The binder covers a surface of the target made of an extended strand, its neighbouring loops and an adjacent helical face, where hydrophobic side chains lie among charged ones. The target is an HTH arsR-type domain-containing protein from Alkaliphilus metalliredigens, possibly a single domain of it, and the binder is a 71-residue minibinder.

Target sequence: MSLIVETGDFVNVEIYIEMPESYSNLTEQEKITILYMKDNDGKVTTKEVMKILDIKDRRGRKILKDMVDKRLINVRGQGRSTYYVLKH

Starting binder sequence: EFNLYLLRFTFPNPRRPGVRVTVRVFYDASRGRILRMIIEEPGRPLRAVPPGVPARSVEEIARRAREVVAQ

Here is the predicted structure of the unmutated complex.
Amino acid sequence: MSLIVETGDFVNVEIYIEMPESYSNLTEQEKITILYMKDNDGKVTTKEVMKILDIKDRRGRKILKDMVDKRLINVRGQGRSTYYVLKH
Amino acid sequence: EFNLYLLRFTFPNPRRPGVRVTVRVFYDASRGRILRMIIEEPGRPLRAVPPGVPARSVEEIARRAREVVAQ
């Protein structure tokens, strides 16, 4: 579901993404990451996680690894082109 | 139940004619607080704004997002 809000001159398009109840056991950081991915073509990189969560590389990698272990996301690409995609 | 929302706004950058800035707002509806704003501007890295700002309506959220772009 999405919501469009116009708040003046060239302000356009707002997208609202509600977290399903099935995600209630996720941490706040995992929820933010999933919501970002849903608005980013289902994808995210470690660098993006570092920026959106304001965290360092090691912590970002751990969050993403934990999300892979929880089967929320899958790893794609190789080496420097590694990225993560929403599962289904 | 706790609900976390993503709202996406697009504003013109008042300091760069023709440039539009996208602000993604992560909002905790149960507490009425903006958790995080992520600013995406062409030619610049993603920028995160620190959490904790209260907002009780979509209009307030949009106003806060516009303020960040104006800075």

The structures and all effects on binding come from prediction rather than measurement, and are best read as plausible estimates. Each mutant carries one or two replacements in the binder and is compared with the template, the best design up to that point.

The first mutant carries Leu6Ile in the binder's first strand, where the leucine rests against target Leu35 and Asp39. Predicted binding to the target drops. The isoleucine keeps these contacts and reaches target Tyr16, while the strand gains backbone hydrogen bonds to target Phe10, Asn12 and Glu14. The added contacts do not explain the loss, although a side chain branched close to the backbone may fit this site less well.

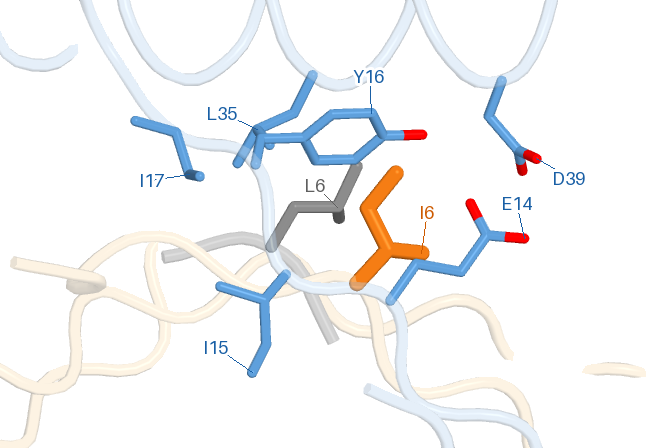
Leu6Ile is shown with target Tyr16, Leu35 and Asp39, with the old side chain gray, the new one orange and target residues blue. In every panel, a dashed line is a polar contact in that particular model; some don't hold up in repeat predictions, and the text doesn't count them.

Leu6His changes the same position, together with Asn3Met at a loop residue that only grazes target Met19. This mutant is predicted to be severely impaired relative to the template. It has no reliable placement on the target. A polar ring may be a poor partner for target Leu35, but the two replacements cannot be separated.

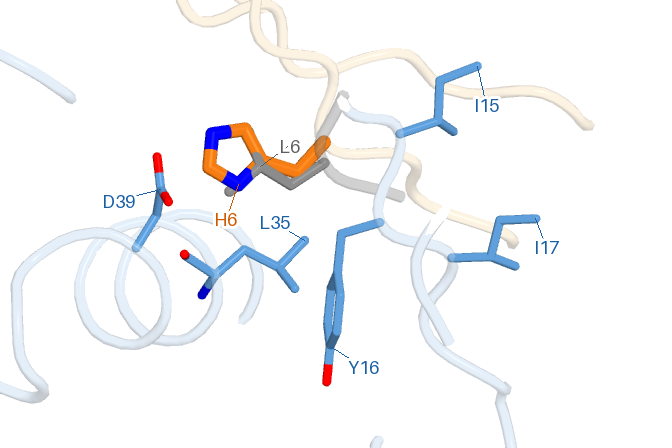
Leu6His is shown with target Ile17, Leu35 and Asp39.

Arg20Val and Ala62Ser alter two peripheral residues: the arginine, in the second strand, brushes target Phe10 and Val11, and the helical alanine brushes target Thr7. For predicted binding, the pair is about neutral. The valine makes no consistent contact and the serine lightly touches target Asn12, suggesting that neither site bears much load.

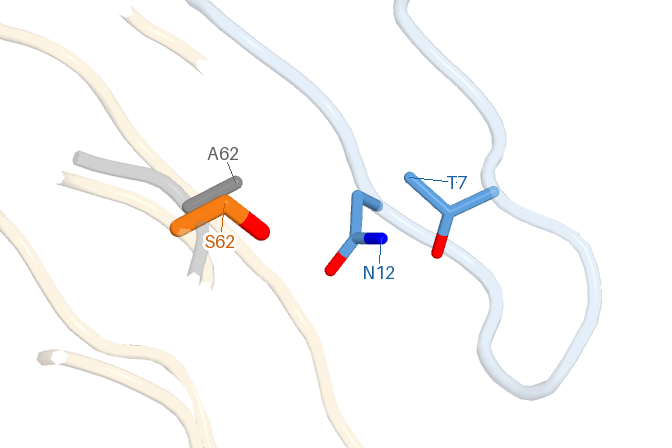
Ala62Ser is shown with target Thr7 and Asn12.

The next mutant combines Arg8Pro and Phe26Leu. Binder Arg8 forms a backbone hydrogen bond with target Glu14, lies against Ile15 and makes a salt bridge to Asp39, while binder Phe26, in the second strand, covers target Ile32, Leu35 and Tyr36. Modelled binding falls steeply, and no dependable complex emerges. Proline lacks both the charge and the backbone NH of arginine, and leucine offers less surface than phenylalanine, so either could be responsible.

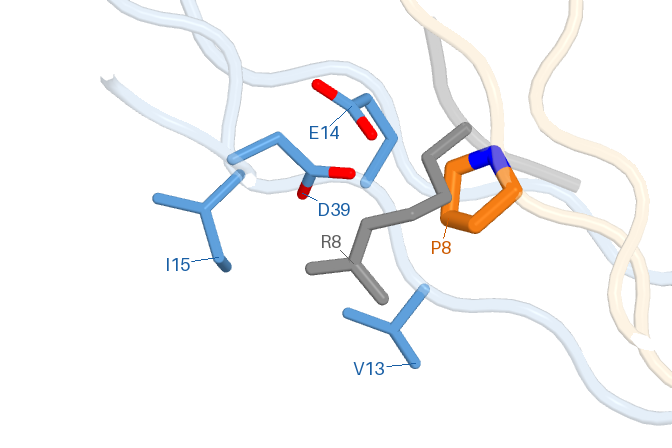
Arg8Pro is shown with target Glu14, Ile15 and Asp39.

Leu6Phe and Phe11Ala replace the leucine lying on target Leu35 and Asp39 and a first-strand ring that barely reaches target Val11. Carrying both, the binder is predicted to be impaired. Binder Phe6 retains the leucine's partners and adds packing and a backbone hydrogen bond with target Tyr16, and binder Ala11 meets target Phe10. The contacts offer no clear cause, though position 6 may again be sensitive to shape.

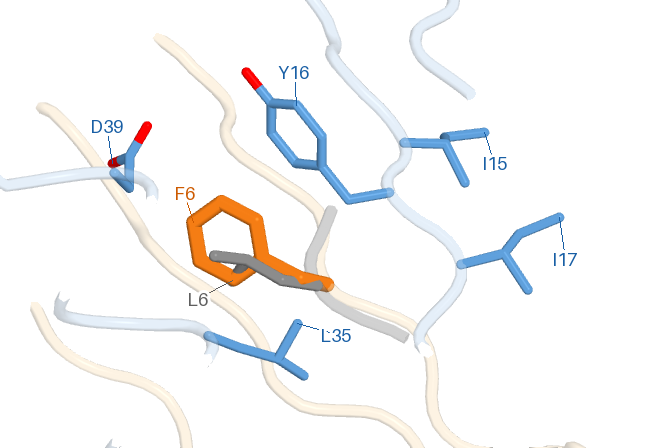
Leu6Phe is shown with target Tyr16, Leu35 and Asp39.

Glu1Asp shortens a terminal residue with no stable contact, and Arg8Met replaces the arginine that engages target Glu14, Ile15 and Asp39. The combination is strongly detrimental to predicted binding. Binder Asp1 just reaches target Glu21. The methionine keeps the backbone bond to target Glu14 but loses the salt bridge and the packing, and binder Arg24 comes off target Tyr36. Removing the positive charge beside target Asp39 is the likelier cause, although it is not tested alone.

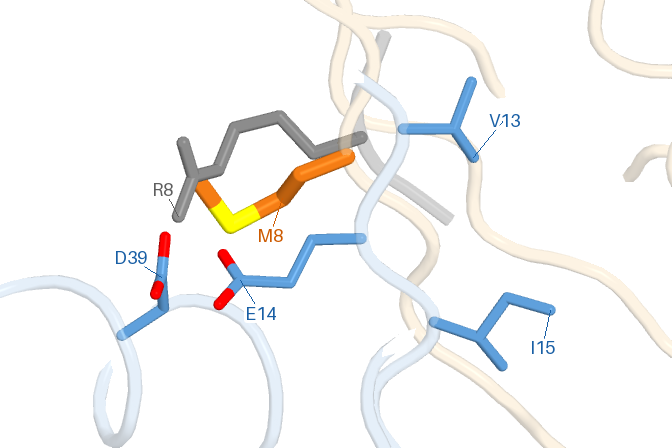
Arg8Met is shown with target Glu14, Ile15 and Asp39.

Phe2Met and Pro12Gln change two loop or strand-end residues, which lie against target Lys31 and Phe10, respectively. Predicted binding stays roughly level. The methionine only skims target Glu28 and Lys31, and the glutamine has no persistent partner. Both original contacts therefore appear dispensable.

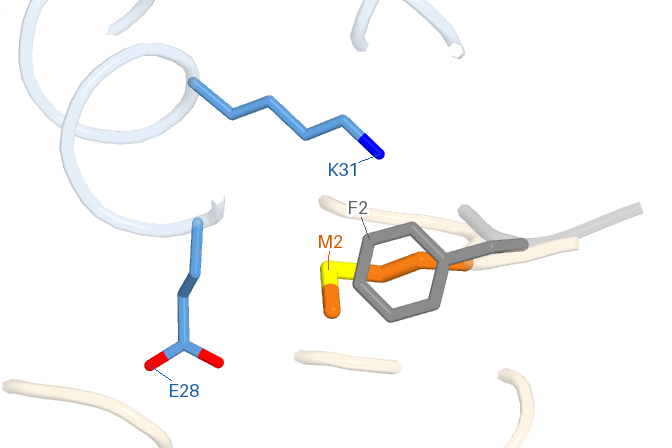
Phe2Met is shown with target Glu28 and Lys31.

Leu4Trp enlarges a first-strand residue that sits on target Lys31 and Leu35. Relative to the template, the mutant is expected to bind less well. The tryptophan keeps both contacts and extends to target Glu28, which binder Leu35 no longer touches. The larger side chain may be displacing a neighbour rather than filling empty space.

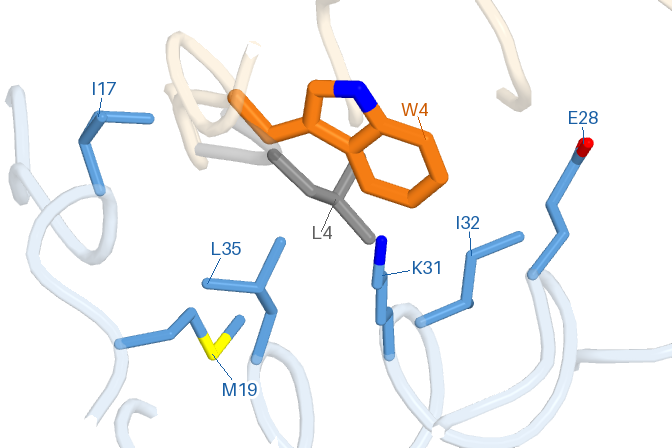
Leu4Trp is shown with target Glu28, Lys31 and Leu35.

Tyr5Gln replaces a first-strand ring that lies against target Tyr16 and Glu18. This replacement is beneficial for predicted binding, and the mutant becomes the template. The glutamine makes only slight contact with target Ile17 and Leu35, so its own packing does not explain the gain. Binder Leu6 now has a backbone hydrogen bond to target Ile17, which suggests that losing the ring lets the two strands pair more comfortably.

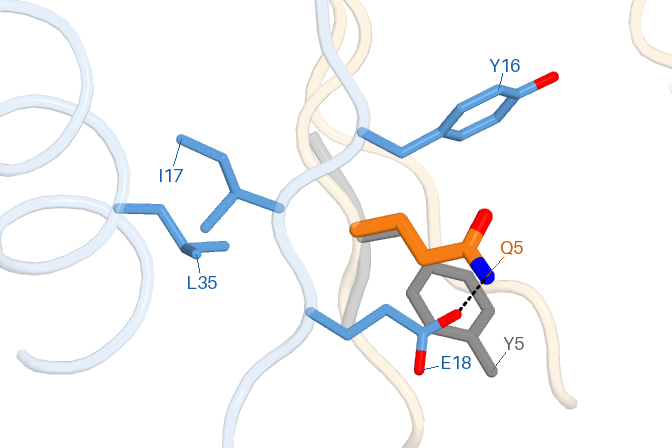
Tyr5Gln is shown with target Tyr16, Ile17, Glu18 and Leu35.

Leu7Met alters a residue of the same strand that is in marginal contact with target Val13 and Ile15. Computed binding holds about steady, and the replacement is not kept. The methionine settles against target Tyr16, apparently exchanging one modest hydrophobic contact for another.

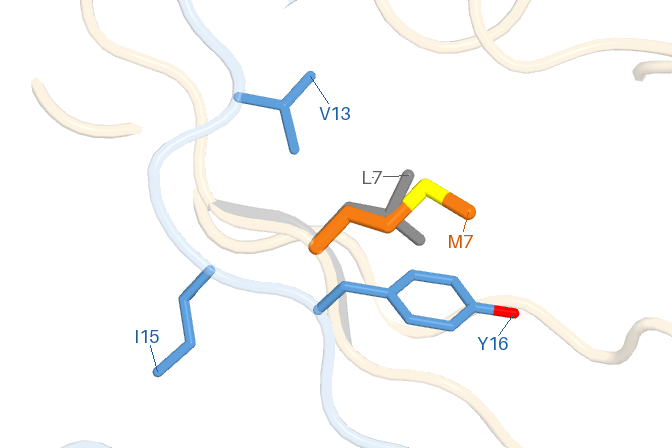
Leu7Met is shown with target Val13, Ile15 and Tyr16.

Leu6Phe is next paired with Arg36Gln. Binder Leu6 contacts target Ile17, Leu35 and Asp39, while binder Arg36, in the third strand, hydrogen bonds to the backbone of target Ile52 and Leu53 and leans on Leu53. The mutant is predicted to be greatly impaired. The binder shifts on the target, with the phenylalanine leaving Ile17 and Leu35 for Tyr16 while still touching Asp39, and the glutamine bonding only to Ile52. Arginine probably suits the exposed carbonyls at this helix end better than a shorter, neutral amide, but both replacements may contribute.

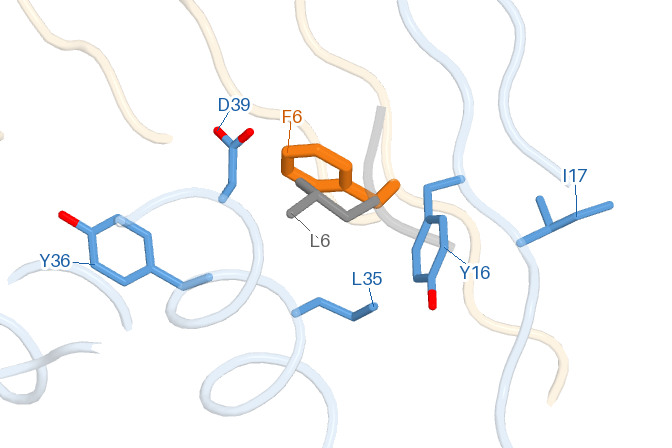
Leu6Phe is shown with target Tyr16, Ile17, Leu35 and Asp39.

Gln5Lys changes the residue that grazes target Ile17 and Leu35, and Phe26His changes the ring covering target Ile32, Leu35 and Tyr36. Together they are highly detrimental in the prediction, which yields no trustworthy binding position. Histidine is smaller and more polar than phenylalanine and probably suits this hydrophobic patch poorly, though the added lysine charge could also matter.

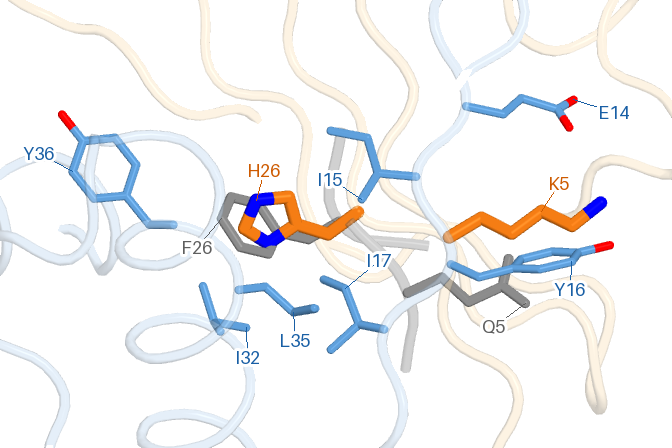
Phe26His and Gln5Lys are shown with target Tyr16, Ile17, Ile32, Leu35 and Tyr36.

Asn3Lys replaces a loop residue now barely in reach of target Glu18, and Arg36Ile replaces the arginine bonded to the backbone of target Ile52 and Leu53. Predicted binding drops sharply, leaving no well-defined complex. An isoleucine side chain cannot donate hydrogen bonds, so the result is consistent with a need for arginine here, without excluding an effect of the lysine.

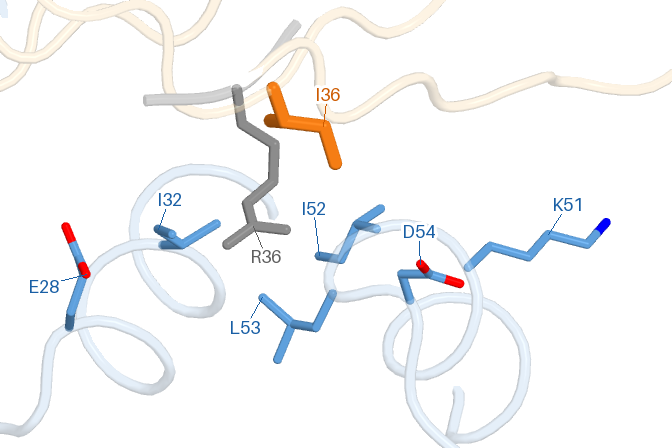
Arg36Ile is shown with target Ile52, Leu53 and Asp54.

Arg24His is a single replacement in the second strand, where the arginine lies along target Tyr36 and forms a salt bridge with Asp39. The binder carrying it is predicted to be far weaker than the template, and cannot be placed with confidence. Histidine is shorter and mostly uncharged, so it presumably cannot both cover the ring and pair with the carboxylate. With no second replacement present, the loss belongs to this position.

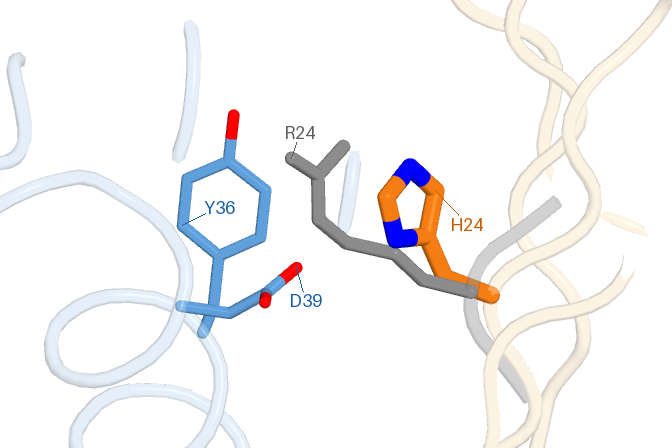
Arg24His is shown with target Tyr36 and Asp39.

Phe2Met is now combined with Ile38Val. The phenylalanine rests on target Lys31, and the isoleucine, in the third strand, on target Ile52. The pair is beneficial for modelled binding, and both replacements enter the template. The methionine lies against target Glu28, and the valine keeps the Ile52 contact with a smaller side chain. Slimmer residues may let the sheet seat more closely. Phe2Met was earlier part of a neutral mutant, but the partner and template differ, so neither replacement can take sole credit.

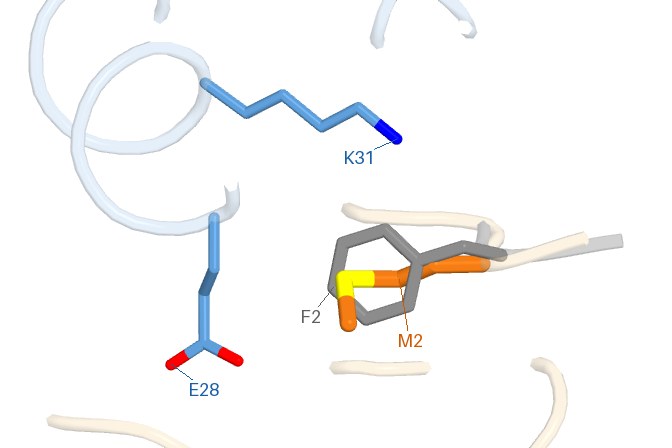
Phe2Met is shown with target Glu28 and Lys31.

Leu35Phe enlarges the binder's third-strand residue that touches target Glu28, and Glu59Trp puts a large ring at a helical position with no regular contact. Predicted binding declines. The phenylalanine still meets target Glu28 and the tryptophan reaches target Val11, but a salt bridge between binder Arg66 and target Asp9 disappears. Added bulk at either site may disturb the fit by more than the new packing repays.

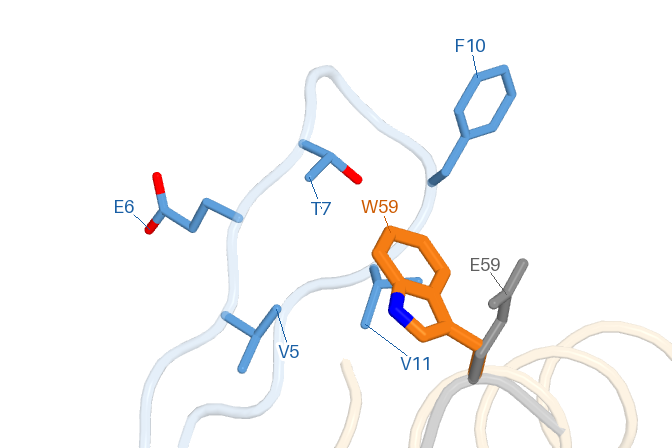
Glu59Trp is shown with target Thr7, Phe10 and Val11.

Leu4Met and Ala48Trp follow. Binder Leu4 has a backbone hydrogen bond to target Met19 and nestles against Lys31, Ile32 and Leu35, while binder Ala48, in the fourth strand, grazes target Lys51 and Ile52. The mutant is expected to be impaired in binding. The methionine keeps the leucine's contacts and adds target Glu28, and the tryptophan meets target Asp54. However, binder Leu35 loses target Glu28, as it does with Leu4Trp, and binder Leu46 loses target Glu48. Either longer side chain may be crowding its neighbours.

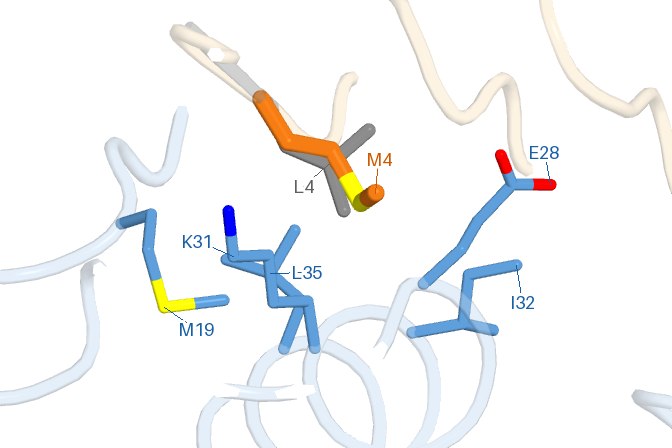
Leu4Met is shown with target Met19, Glu28, Lys31, Ile32 and Leu35.

Arg8Ala is paired with Ala48Pro, at the alanine near target Lys51 and Ile52. In this template, binder Arg8 makes backbone bonds to target Glu14 and Ile15 and salt bridges to Glu14 and Asp39. The replacements are very detrimental to predicted binding. Binder Ala8 retains a backbone bond to Glu14 and packing on Ile15, but no salt bridge. The proline touches target Asp54, and binder Leu46 again leaves target Glu48. Every mutant lacking Arg8 fares much worse, which points to its charge, although each has a second replacement.

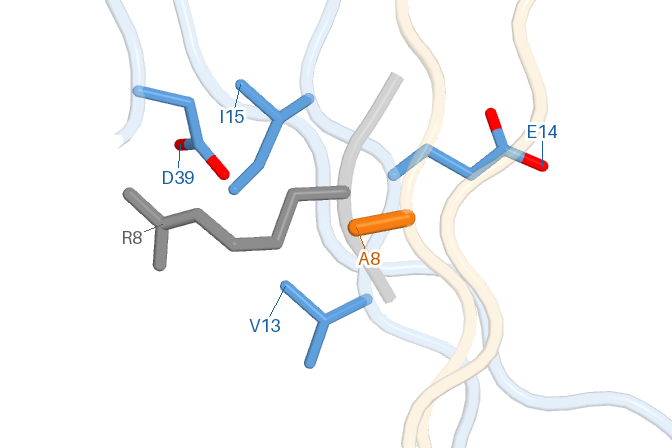
Arg8Ala is shown with target Glu14, Ile15 and Asp39.

Gly32Arg and Leu35Val both lie in the binder's third strand, where the glycine has no lasting contact and the leucine lies on target Glu28. Predicted binding rises, and both replacements are kept. The arginine stays clear of the target, and the valine only brushes target Glu28 and Ile32, so the contacts do not account for the gain. Valine may relieve crowding or favor the strand conformation, and replacing glycine may stiffen the fold.

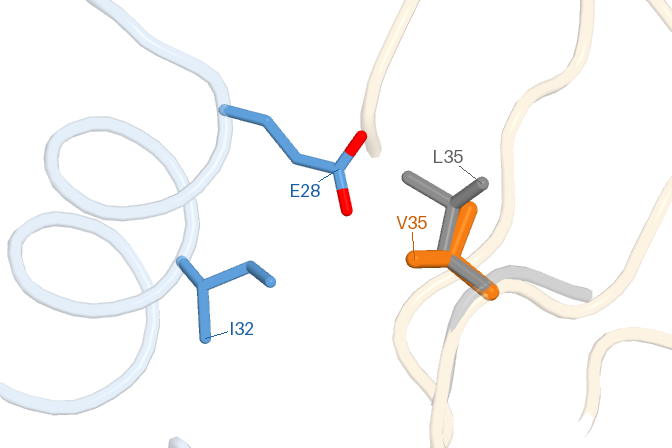
Leu35Val is shown with target Glu28 and Ile32.

This mutant is the best design overall, carrying Phe2Met, Tyr5Gln, Gly32Arg, Leu35Val and Ile38Val. It is predicted to bind far better than the starting design, and its modelled interface is confident.

Final binder sequence: EMNLQLLRFTFPNPRRPGVRVTVRVFYDASRRRIVRMVIEEPGRPLRAVPPGVPARSVEEIARRAREVVAQ

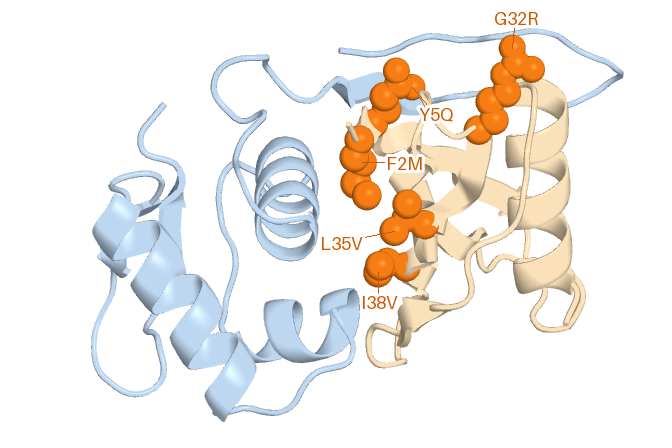
The whole final complex is shown with the target pale blue, the binder pale orange and the side chains that differ from the start as orange spheres.

The predictions favor a binder whose first strand pairs with the target's backbone at Glu14, Ile15, Ile17 and Met19, and whose side chains cover the adjoining helices. Long, positively charged residues appear to anchor the interface: binder Arg8 and Arg24 converge on target Asp39, and binder Arg36 donates hydrogen bonds to the backbone of target Ile52 and Leu53. Between them, binder Leu4, Leu6 and Phe26 supply closely fitted hydrophobic surface for target Ile17, Ile32, Leu35 and Tyr36. The evidence is direct for Leu4, Leu6 and Arg24, and comes from double mutants for the others.

Around this core, the predictions favor less bulky side chains: glutamine at binder position 5, which hydrogen bonds to target Tyr16 in the final model, and, less certainly, methionine at 2 and valine at 35 and 38. Binder positions 7, 12, 20 and 62 tolerate the replacements tried. The changes to avoid are removing the anchoring arginines, making the hydrophobic core more polar, reshaping its leucines, and adding large rings at the rim, where extra contacts do not bring better predicted binding.